# Fitting an antibody to a charged, helical face of an RNA methyltransferase

How does an antibody grip a surface where greasy side chains sit among charged ones? Burying hydrocarbon usually pays, but stripping water from a charge is costly unless a partner takes its place. This was the problem posed by an RNA methyltransferase from Nitrososphaerota, at a largely helical site mixing aliphatic, aromatic, acidic and basic residues.

The target sequence: MRKFNLIVTTLRGQENLAAIELEDLLRSLGDESPQVSLTSVAGLITARTNLDPFEVINKVREIIKEEPWRIGNLMRLIPIEEVVESNLEEISQVVEKLSSKIPEDATFRITIEKRHTSLSSSEIIEMAAKKVNRKVNLKNPDWIILIEVVGAFTGISVIKPDQILSIAKLQKIR

The starting antibody Fv: VH: QVQLVQSGAEVKKPGASVKVSCKAFGYTFTDYGIHWVRQAPGQGLEWVGWINANNGNTNYAQKFQGRVTMTRDTSISTAYMELSRLRSDDTAVYYCARSPVSLRAPEIWGQGTMVTVSS VL: DIQMTQSPSSVSASVGDRVTIACRASESIRFHLNWYQQRPGKAPQLLIYAVNLLASGVPSRFSGSGSGTDFTLTINSLQPEDFATYYCQQFKGYTDTFGGGTKLEIK

Co-folded model of the target and the binder:
Amino acid sequence: MRKFNLIVTTLRGQENLAAIELEDLLRSLGDESPQVSLTSVAGLITARTNLDPFEVINKVREIIKEEPWRIGNLMRLIPIEEVVESNLEEISQVVEKLSSKIPEDATFRITIEKRHTSLSSSEIIEMAAKKVNRKVNLKNPDWIILIEVVGAFTGISVIKPDQILSIAKLQKIR
Amino acid sequence: QVQLVQSGAEVKKPGASVKVSCKAFGYTFTDYGIHWVRQAPGQGLEWVGWINANNGNTNYAQKFQGRVTMTRDTSISTAYMELSRLRSDDTAVYYCARSPVSLRAPEIWGQGTMVTVSS
Amino acid sequence: DIQMTQSPSSVSASVGDRVTIACRASESIRFHLNWYQQRPGKAPQLLIYAVNLLASGVPSRFSGSGSGTDFTLTINSLQPEDFATYYCQQFKGYTDTFGGGTKLEIK
Repeated sequence: MRKFNLIVTTLRGQENLAAIELEDLLRSLGDESPQVSLTSVAGLITARTNLDPFEVINKVREIIKEEPWRIGNLMRLIPIEEVVESNLEEISQVVEKLSSKIPEDATFRITIEKRHTSLSSSEIIEMAAKKVNRKVNLKNPDWIILIEVVGAFTGISVIKPDQILSIAKLQKIR
Repeated sequence: QVQLVQSGAEVKKPGASVKVSCKAFGYTFTDYGIHWVRQAPGQGLEWVGWINANNGNTNYAQKFQGRVTMTRDTSISTAYMELSRLRSDDTAVYYCARSPVSLRAPEIWGQGTMVTVSS
Repeated sequence: DIQMTQSPSSVSASVGDRVTIACRASESIRFHLNWYQQRPGKAPQLLIYAVNLLASGVPSRFSGSGSGTDFTLTINSLQPEDFATYYCQQFKGYTDTFGGGTKLEIK
């Protein structure tokens, strides 16, 4: 299993085109050997880049503003900090580890996206939230604990709300 | 309507140079790349090279390195291919074709320019 | 430059037949492969891009498949307008390469 640090969404059936575009994009940003992979999930691809995935998000946001034609087949870019096997114990351990990013006086919310799994969202939240000694704010959190289940593997990040890039939403506004 | 219109047929002697033009209509020229592809009589397609119309960066097939120069003039939406030190096996129809920069799939083709090299 | 080998070089077939054309790359090109149709005396036309995506206006009897080094173009139920020469083209590296072409002739 590859330890991806980006999840990227596209329209169903466009995964080849999205993979080509993402590879070219990462190379243009300075990654000479990006590892872009298809998944068993329609409309979802992953990447392992040697670039900082949060900096990739920032640079792509700038590209959309100045050169929107360069990005036609990517819908969302999601930064991932850790990948583990999809089970409650490993997910909760990584959530505990990464939760140190959240300042003691800040609020958080857990956000889960599930694909090809029998894991219960309520069980994931219960196990993970117990590990986080911070105040919950479901409506206006300072931080999001993002849990992206993709079959046998789960990507986990602790992010600010605006660190998931929605390319389609940004292009519609423009 | 999107189209590419190429300059007319050329007859050249061995050792000369030829410059073929490709004028773009109906789209934003600087958003795309332009390919040059040739086809000798009765033969298959042979990729010559490519230019990014935005920044002018080029890539040439190894066979043509040192003999081909691709340029563009963004003020008139025109790409050019110049091939020097011509020889008889350069006789071919030369096509220009537009593609997206990341997806190099020549999608809109010019009508072709016949270049004949004979002594 | 990455070499592309097409087979067969020619094929004879009848209207209504199913035809498969193969294209092989000298090294992995992942999904960076396109197919073109060229009728006699005409410029080539993009048929399929990124292995399996139909270009605008291309009928569904055309399909593409493959990945890595081995790719196929399939034409189901040939029509009179399908008798042409077909080329694959890779764009993985800094340079592109066409296959040698497959001429599809009426039997």

All the structures and binding outcomes here came from computation, and none was measured. Each mutant was built on, and compared with, the best design so far, which we will call the template. Antibody residues carry a VH or VL label, and unlabelled residues belong to the target. Numbering is sequential along each chain.

## VH Asp31Gly/Leu103Pro and VL Phe31Leu

VH Asp31Gly/Leu103Pro with VL Phe31Leu appeared inconsequential for predicted binding. In CDR-H1, glycine gave up most of the aspartate's contact with Trp69. In CDR-L1, leucine kept Asn16 and Ile20 but fell short of Leu38. The CDR-H3 proline, meanwhile, retained Leu17 and added Ile20. Gains and losses may have cancelled, and the template stayed as it was.

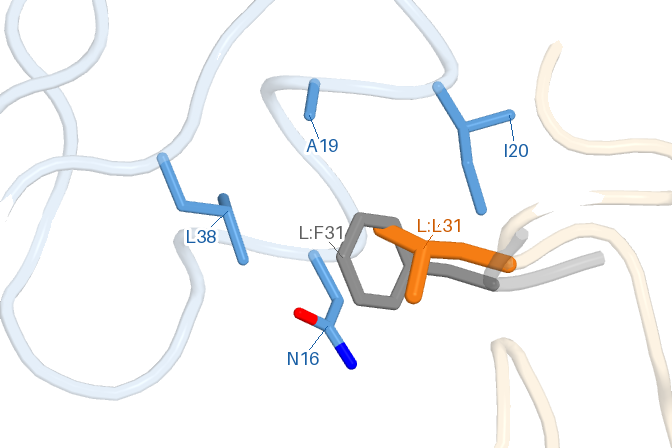
VL Phe31Leu beside Asn16, Ala19, Ile20 and Leu38, with the old side chain gray, the new one orange and target residues blue. Dashes in these pictures mark polar contacts in a single prediction; a bond that most other predictions lack is treated as absent in the text.

## VL His32Arg/Asn52Asp

Against the template, VL His32Arg/Asn52Asp was predicted to lose heavily on binding. VL His32, in CDR-L1, had rested on Ile20, while VL Asn52, in CDR-L2, had grazed Asn16. The mutant could not be placed reliably on the target, so no new contacts explained the loss, and neither substitution could be blamed alone. Both were dropped.

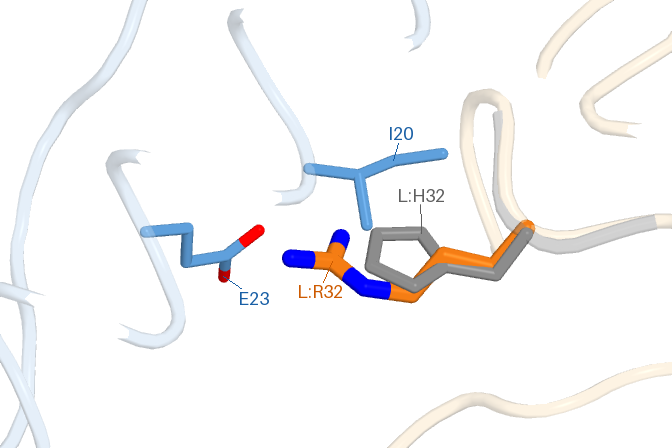
VL His32Arg, laid onto the earlier design's pose, near target Ile20 and Glu23.

## VH Ser102Thr and VL Leu53Arg/Phe91Leu

With VH Ser102Thr and VL Leu53Arg/Phe91Leu, modelled affinity fell sharply. In the template, VH Ser102 hydrogen-bonded to Asp24 from CDR-H3, VL Leu53 covered Leu17 from CDR-L2, and VL Phe91 met Ile20 from CDR-L3. Adding charge and removing a ring at this hydrophobic patch may have been costly, but the mutant's pose was too uncertain to tell. The template was kept.

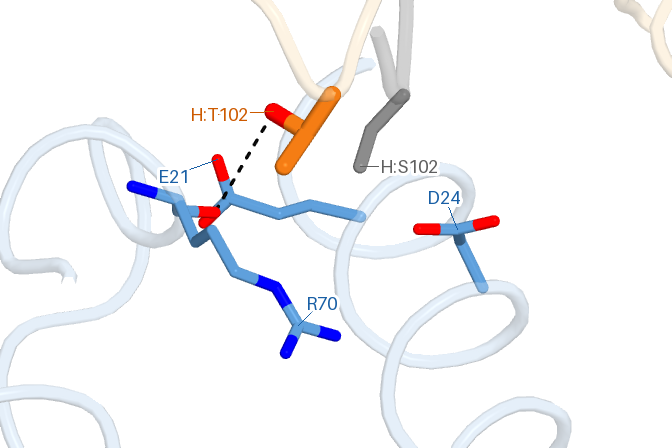
VH Ser102Thr with target Glu21, Asp24 and Arg70.

## VH Asp31His

Under the VH Asp31His variant, interaction with the target was expected to be strongly favoured. Old and new side chains both lay against Trp69, so the contacts alone did not explain the gain. Plausibly, an imidazole made a better neighbour for the indole than a carboxylate, which prefers to stay hydrated. This mutant became the template.

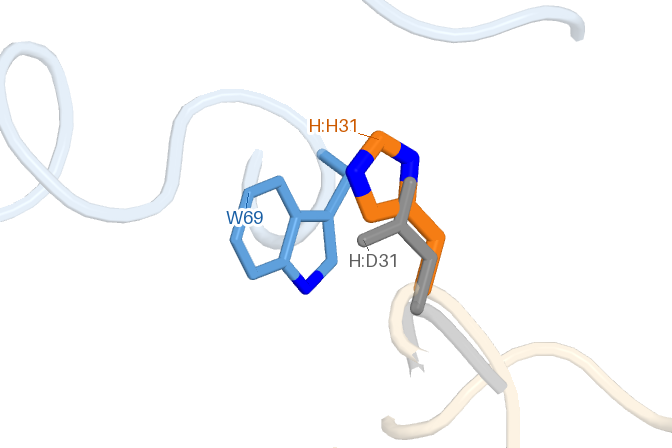
VH Asp31His beside target Trp69.

## VH Ser102Gln

In our computational screen, VH Ser102Gln was predicted to weaken binding. Serine had sat against Glu21 and Asp24, hydrogen-bonding to the latter. Glutamine still touched Asp24 but bonded instead to Glu21 and the backbone of Arg70. Those bonds perhaps failed to repay the cost of ordering a longer, neutral side chain. Serine stayed.

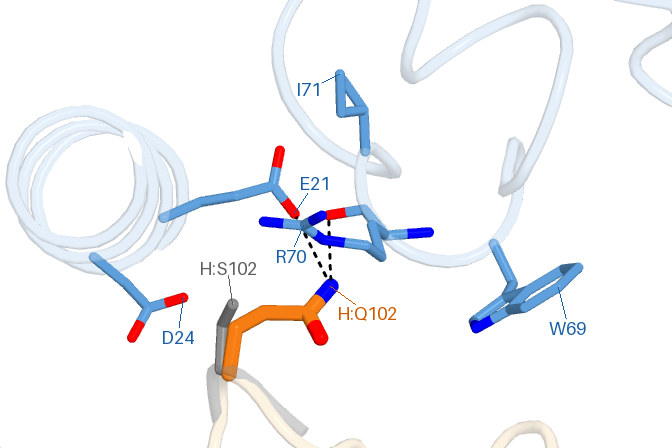
VH Ser102Gln among target Glu21, Asp24, Trp69, Arg70 and Ile71.

## VH Glu107Tyr and VL Phe91Val/Tyr94Asn

VH Glu107Tyr with VL Phe91Val/Tyr94Asn appeared highly detrimental to predicted binding. VH Glu107, in CDR-H3, had made no lasting target contact, and VL Tyr94, in CDR-L3, had only brushed Glu32. That left the loss of the VL Phe91 ring from Ile20 as the natural suspect, although with simultaneous changes and no trustworthy pose it remained a suspicion. The mutant was set aside.

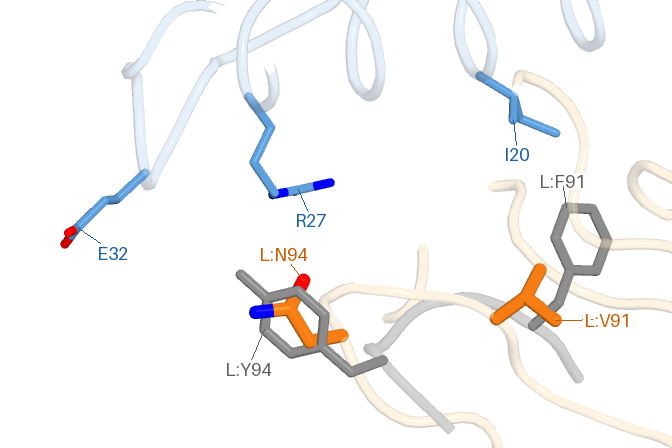
VL Phe91Val/Tyr94Asn with target Ile20, Arg27 and Glu32.

## VL His32Leu

Against the template, VL His32Leu likely lost on binding, according to the prediction. Leucine contacted Ile20 just as histidine had, but the salt bridge from VL Lys92 to Glu23 disappeared. A purely hydrocarbon side chain may have been ill suited to this border between greasy and acidic surface. Histidine was retained.

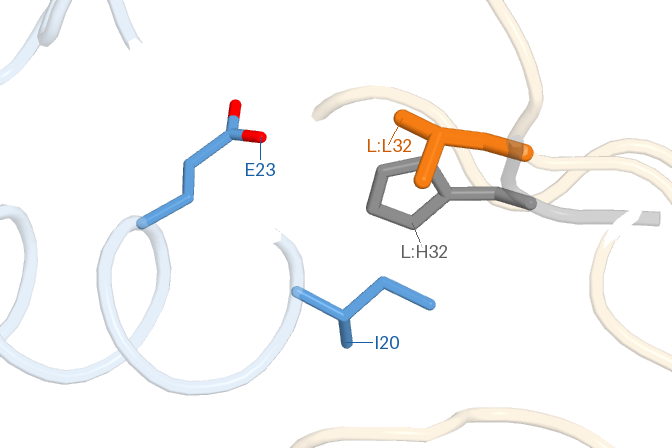
VL His32Leu near target Ile20 and Glu23.

## VH Arg98Gln

With VH Arg98Gln, computed affinity stayed where it was. Neither residue at the base of CDR-H3 engaged the target persistently, which probably explained why removing the charge mattered so little. The substitution was not carried forward.

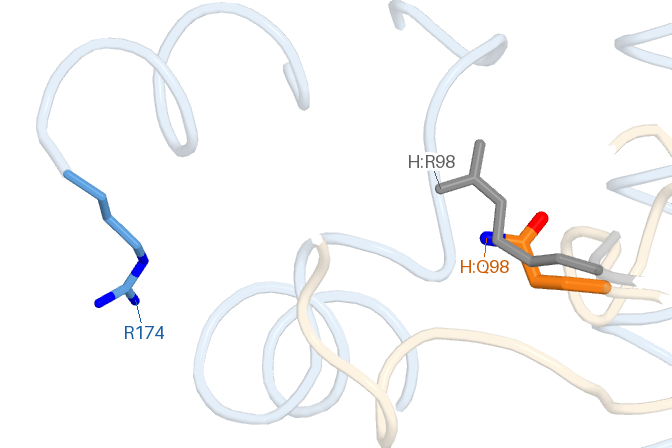
VH Arg98Gln with target Arg174.

## VH Asn54Tyr and VL Arg30Glu

Under the variant combining VH Asn54Tyr and VL Arg30Glu, interaction was predicted to be favoured. In CDR-H2, tyrosine settled against Glu67 and Trp69, which asparagine had only skimmed. The CDR-L1 charge reversal gave up a salt bridge to Glu23 and a hydrogen bond to the Val36 backbone, leaving a carboxylate near Glu23. VH Arg104 also came close to the similarly charged Arg27. The tyrosine's packing may have outweighed these liabilities, though it was never tested alone. Both substitutions entered the template.

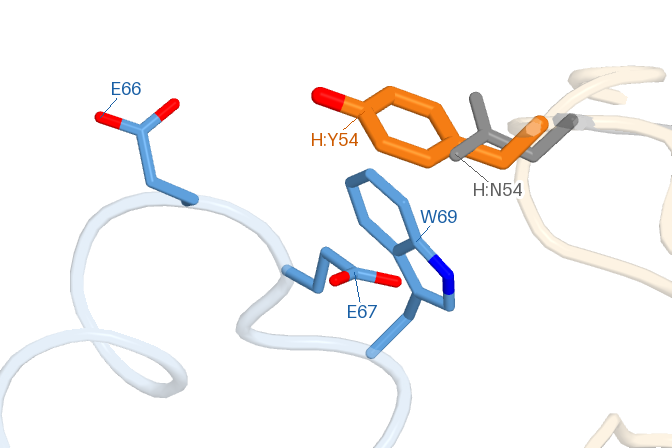
VH Asn54Tyr beside target Glu66, Glu67 and Trp69.

## VH Leu103Phe and VL Phe31Ser

Our screen predicted that VH Leu103Phe with VL Phe31Ser would weaken binding. The new CDR-H3 ring simply took over leucine's contact with Leu17, while the CDR-L1 serine lost Leu38 and scarcely reached Asn16 or Ile20. Elsewhere, VH Ser102 switched its hydrogen bond from Asp24 to the Arg70 backbone, VL His32 bonded to Glu23, and VH Arg104 parted from Arg27. These adjustments perhaps could not replace the lost aromatic packing, and the template stood.

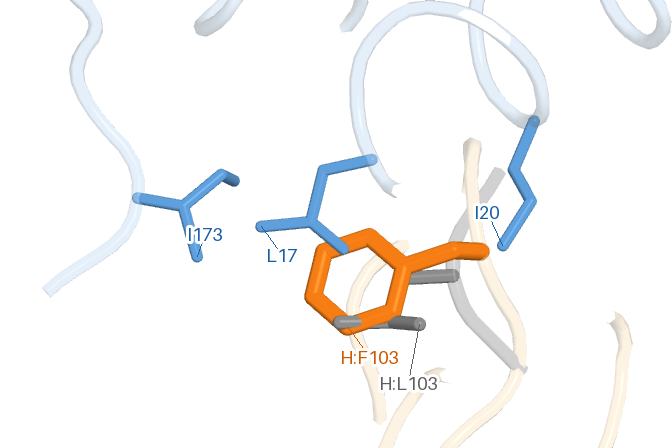
VH Leu103Phe with target Leu17, Ile20 and Ile173.

## VL Glu30Arg/His32Arg/Leu53His

VL Glu30Arg/His32Arg/Leu53His appeared beneficial to modelled binding. The restored VL Arg30 again paired with Glu23 and bonded to the Val36 backbone. VL Arg32 kept the Ile20 contact and formed salt bridges with Glu23 and Asp24, albeit near Arg27. VL His53 still covered Leu17 and now hydrogen-bonded to Asn16, as did VL Asn52. VL Phe31 regained Ile20 and VH Arg104 moved clear of Arg27, while VH Ser102 let go of Asp24.

Better charge matching was a plausible explanation, but the credit belonged to the set, which became the template. VL His32Arg had earlier fared badly alongside VL Asn52Asp, suggesting that the aspartate or the different background had contributed to that loss.

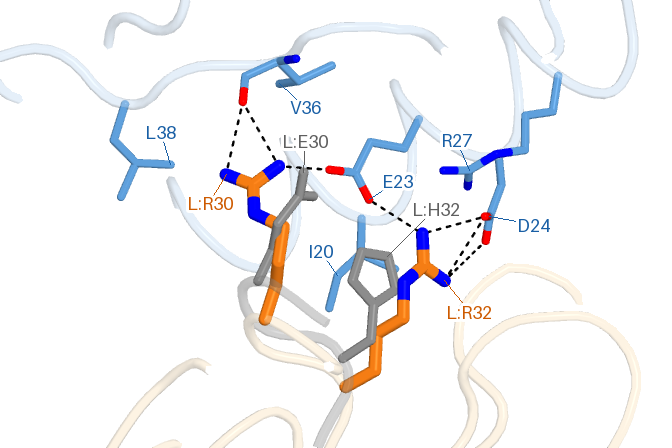
VL Glu30Arg/His32Arg with target Ile20, Glu23, Asp24, Arg27, Val36 and Leu38.

## VH Thr30Ala and VL Phe31Tyr/Ala50Leu

Against the template, VH Thr30Ala with VL Phe31Tyr/Ala50Leu was expected to lose on binding by a wide margin. The CDR-H1 position remained marginal to Trp69, and the tyrosine traded Leu38 for a hydrogen bond to Glu23. In CDR-L2, VL Ala50 had bonded to Asn16 through its backbone, whereas leucine pressed against Asn16, Leu17 and Ile20. VL Asn52 and VL His53 lost their bonds to Asn16 too, and framework VL Tyr49 left Leu17. The added bulk may have prised this region apart, despite new hydrogen bonds from VH Ser102 to Asp24 and VL Tyr94 to Glu32. Nothing was kept.

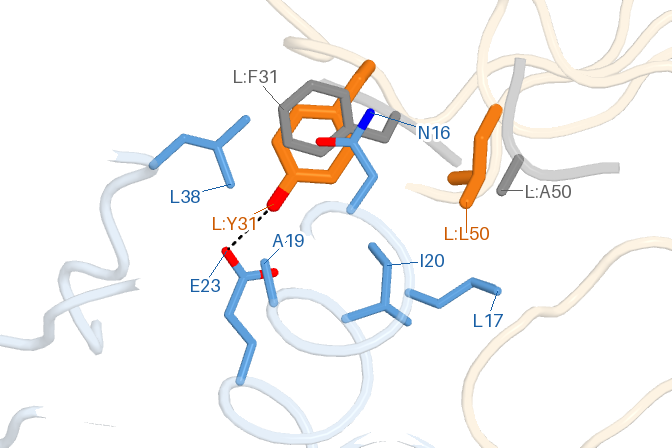
VL Phe31Tyr/Ala50Leu among target Asn16, Leu17, Ala19, Ile20, Glu23 and Leu38.

## VH His31Tyr/Ser102Arg

With VH His31Tyr/Ser102Arg, predicted affinity hardly moved. Tyrosine lay on Trp69 as histidine had. Where serine had merely touched Glu21, arginine formed a salt bridge to it, bonded to the Trp69 backbone and stretched along Arg70, Ile71 and Gly72. VH Val101, VL Ala50 and VL His53 also gained packing. The richer contacts did not explain the tie, and the template was unchanged.

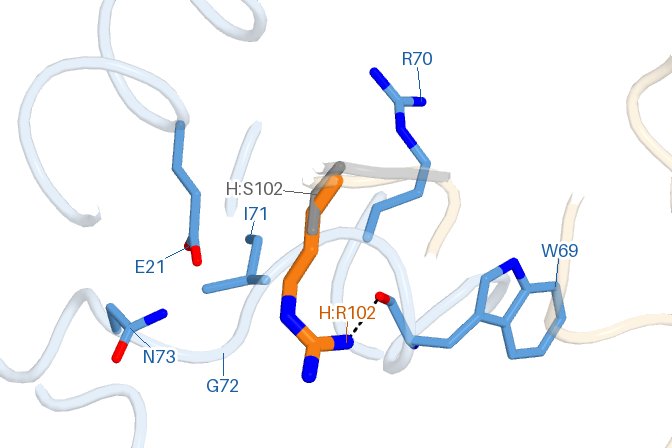
VH Ser102Arg with target Glu21, Trp69, Arg70, Ile71, Gly72 and Asn73.

## VL Asn52Tyr

Under the VL Asn52Tyr variant, the computed interaction was essentially unaffected. Tyrosine preserved the hydrogen bond to Asn16 and added packing against it. Either neutral, polar side chain apparently served, so asparagine remained.

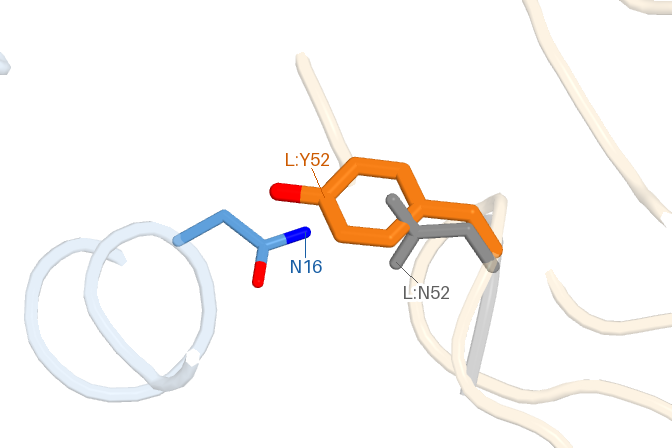
VL Asn52Tyr beside target Asn16.

## VH Pro106Phe and VL Arg32His/His53Glu

In our screen, VH Pro106Phe with VL Arg32His/His53Glu was predicted to weaken binding. The CDR-H3 position had no stable target contact either way. VL His32 kept Ile20 but lacked the salt bridges to Glu23 and Asp24, and VL Glu53 abandoned Asn16 and Leu17, only grazing Gly13. VL Ala50 and VL Asn52 also lost their bonds to Asn16. VH Ser102 recovered Asp24, but VH Arg104 again approached Arg27. Either VL substitution could have been responsible, and the mutant was rejected.

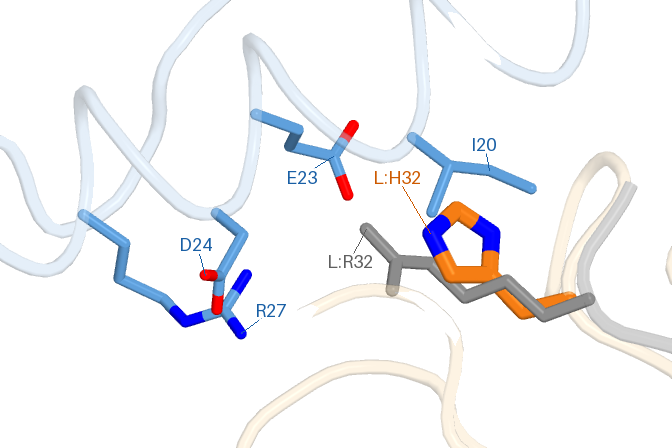
VL Arg32His near target Ile20, Glu23, Asp24 and Arg27.

## VH Asp31His/Asn54Tyr and VL His32Arg/Leu53His

The best design overall differed from the start by VH Asp31His/Asn54Tyr and VL His32Arg/Leu53His. It ranked far above the start in predicted binding, and its interface was modelled with confidence.

Its sequence: VH: QVQLVQSGAEVKKPGASVKVSCKAFGYTFTHYGIHWVRQAPGQGLEWVGWINAYNGNTNYAQKFQGRVTMTRDTSISTAYMELSRLRSDDTAVYYCARSPVSLRAPEIWGQGTMVTVSS VL: DIQMTQSPSSVSASVGDRVTIACRASESIRFRLNWYQQRPGKAPQLLIYAVNHLASGVPSRFSGSGSGTDFTLTINSLQPEDFATYYCQQFKGYTDTFGGGTKLEIK

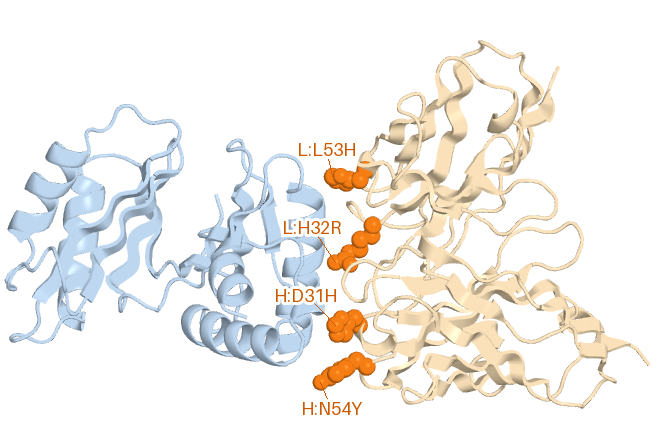
The whole final complex, with the target pale blue, the antibody pale orange and side chains that differ from the start as orange spheres.

## What the target asked of a binder

Around Trp69, the predictions favoured rings: histidine at VH 31, the only gain traced to a single substitution, and tyrosine at VH 54. Over Leu17, Ile20 and Leu38, they favoured hydrophobic cover from VH Leu103, VL Phe31, VL Tyr49 and VL Phe91. At Glu23 and Asp24, the preferred design offered arginines at VL 30 and VL 32, with VH Ser102 beside Glu21. Asn16 was best served by a small VL Ala50 and neutral hydrogen-bonding side chains at VL 52 and VL 53.

The predictions disfavoured leucine at VL 32 and glutamine at VH 102. Less certainly, since these came in combinations, they argued against bulk at VL 50, charge at VL 52 or VL 53, serine at VL 31 and smaller side chains at VL 91. On this surface, matching the chemistry of each patch seemed to matter more than accumulating contacts.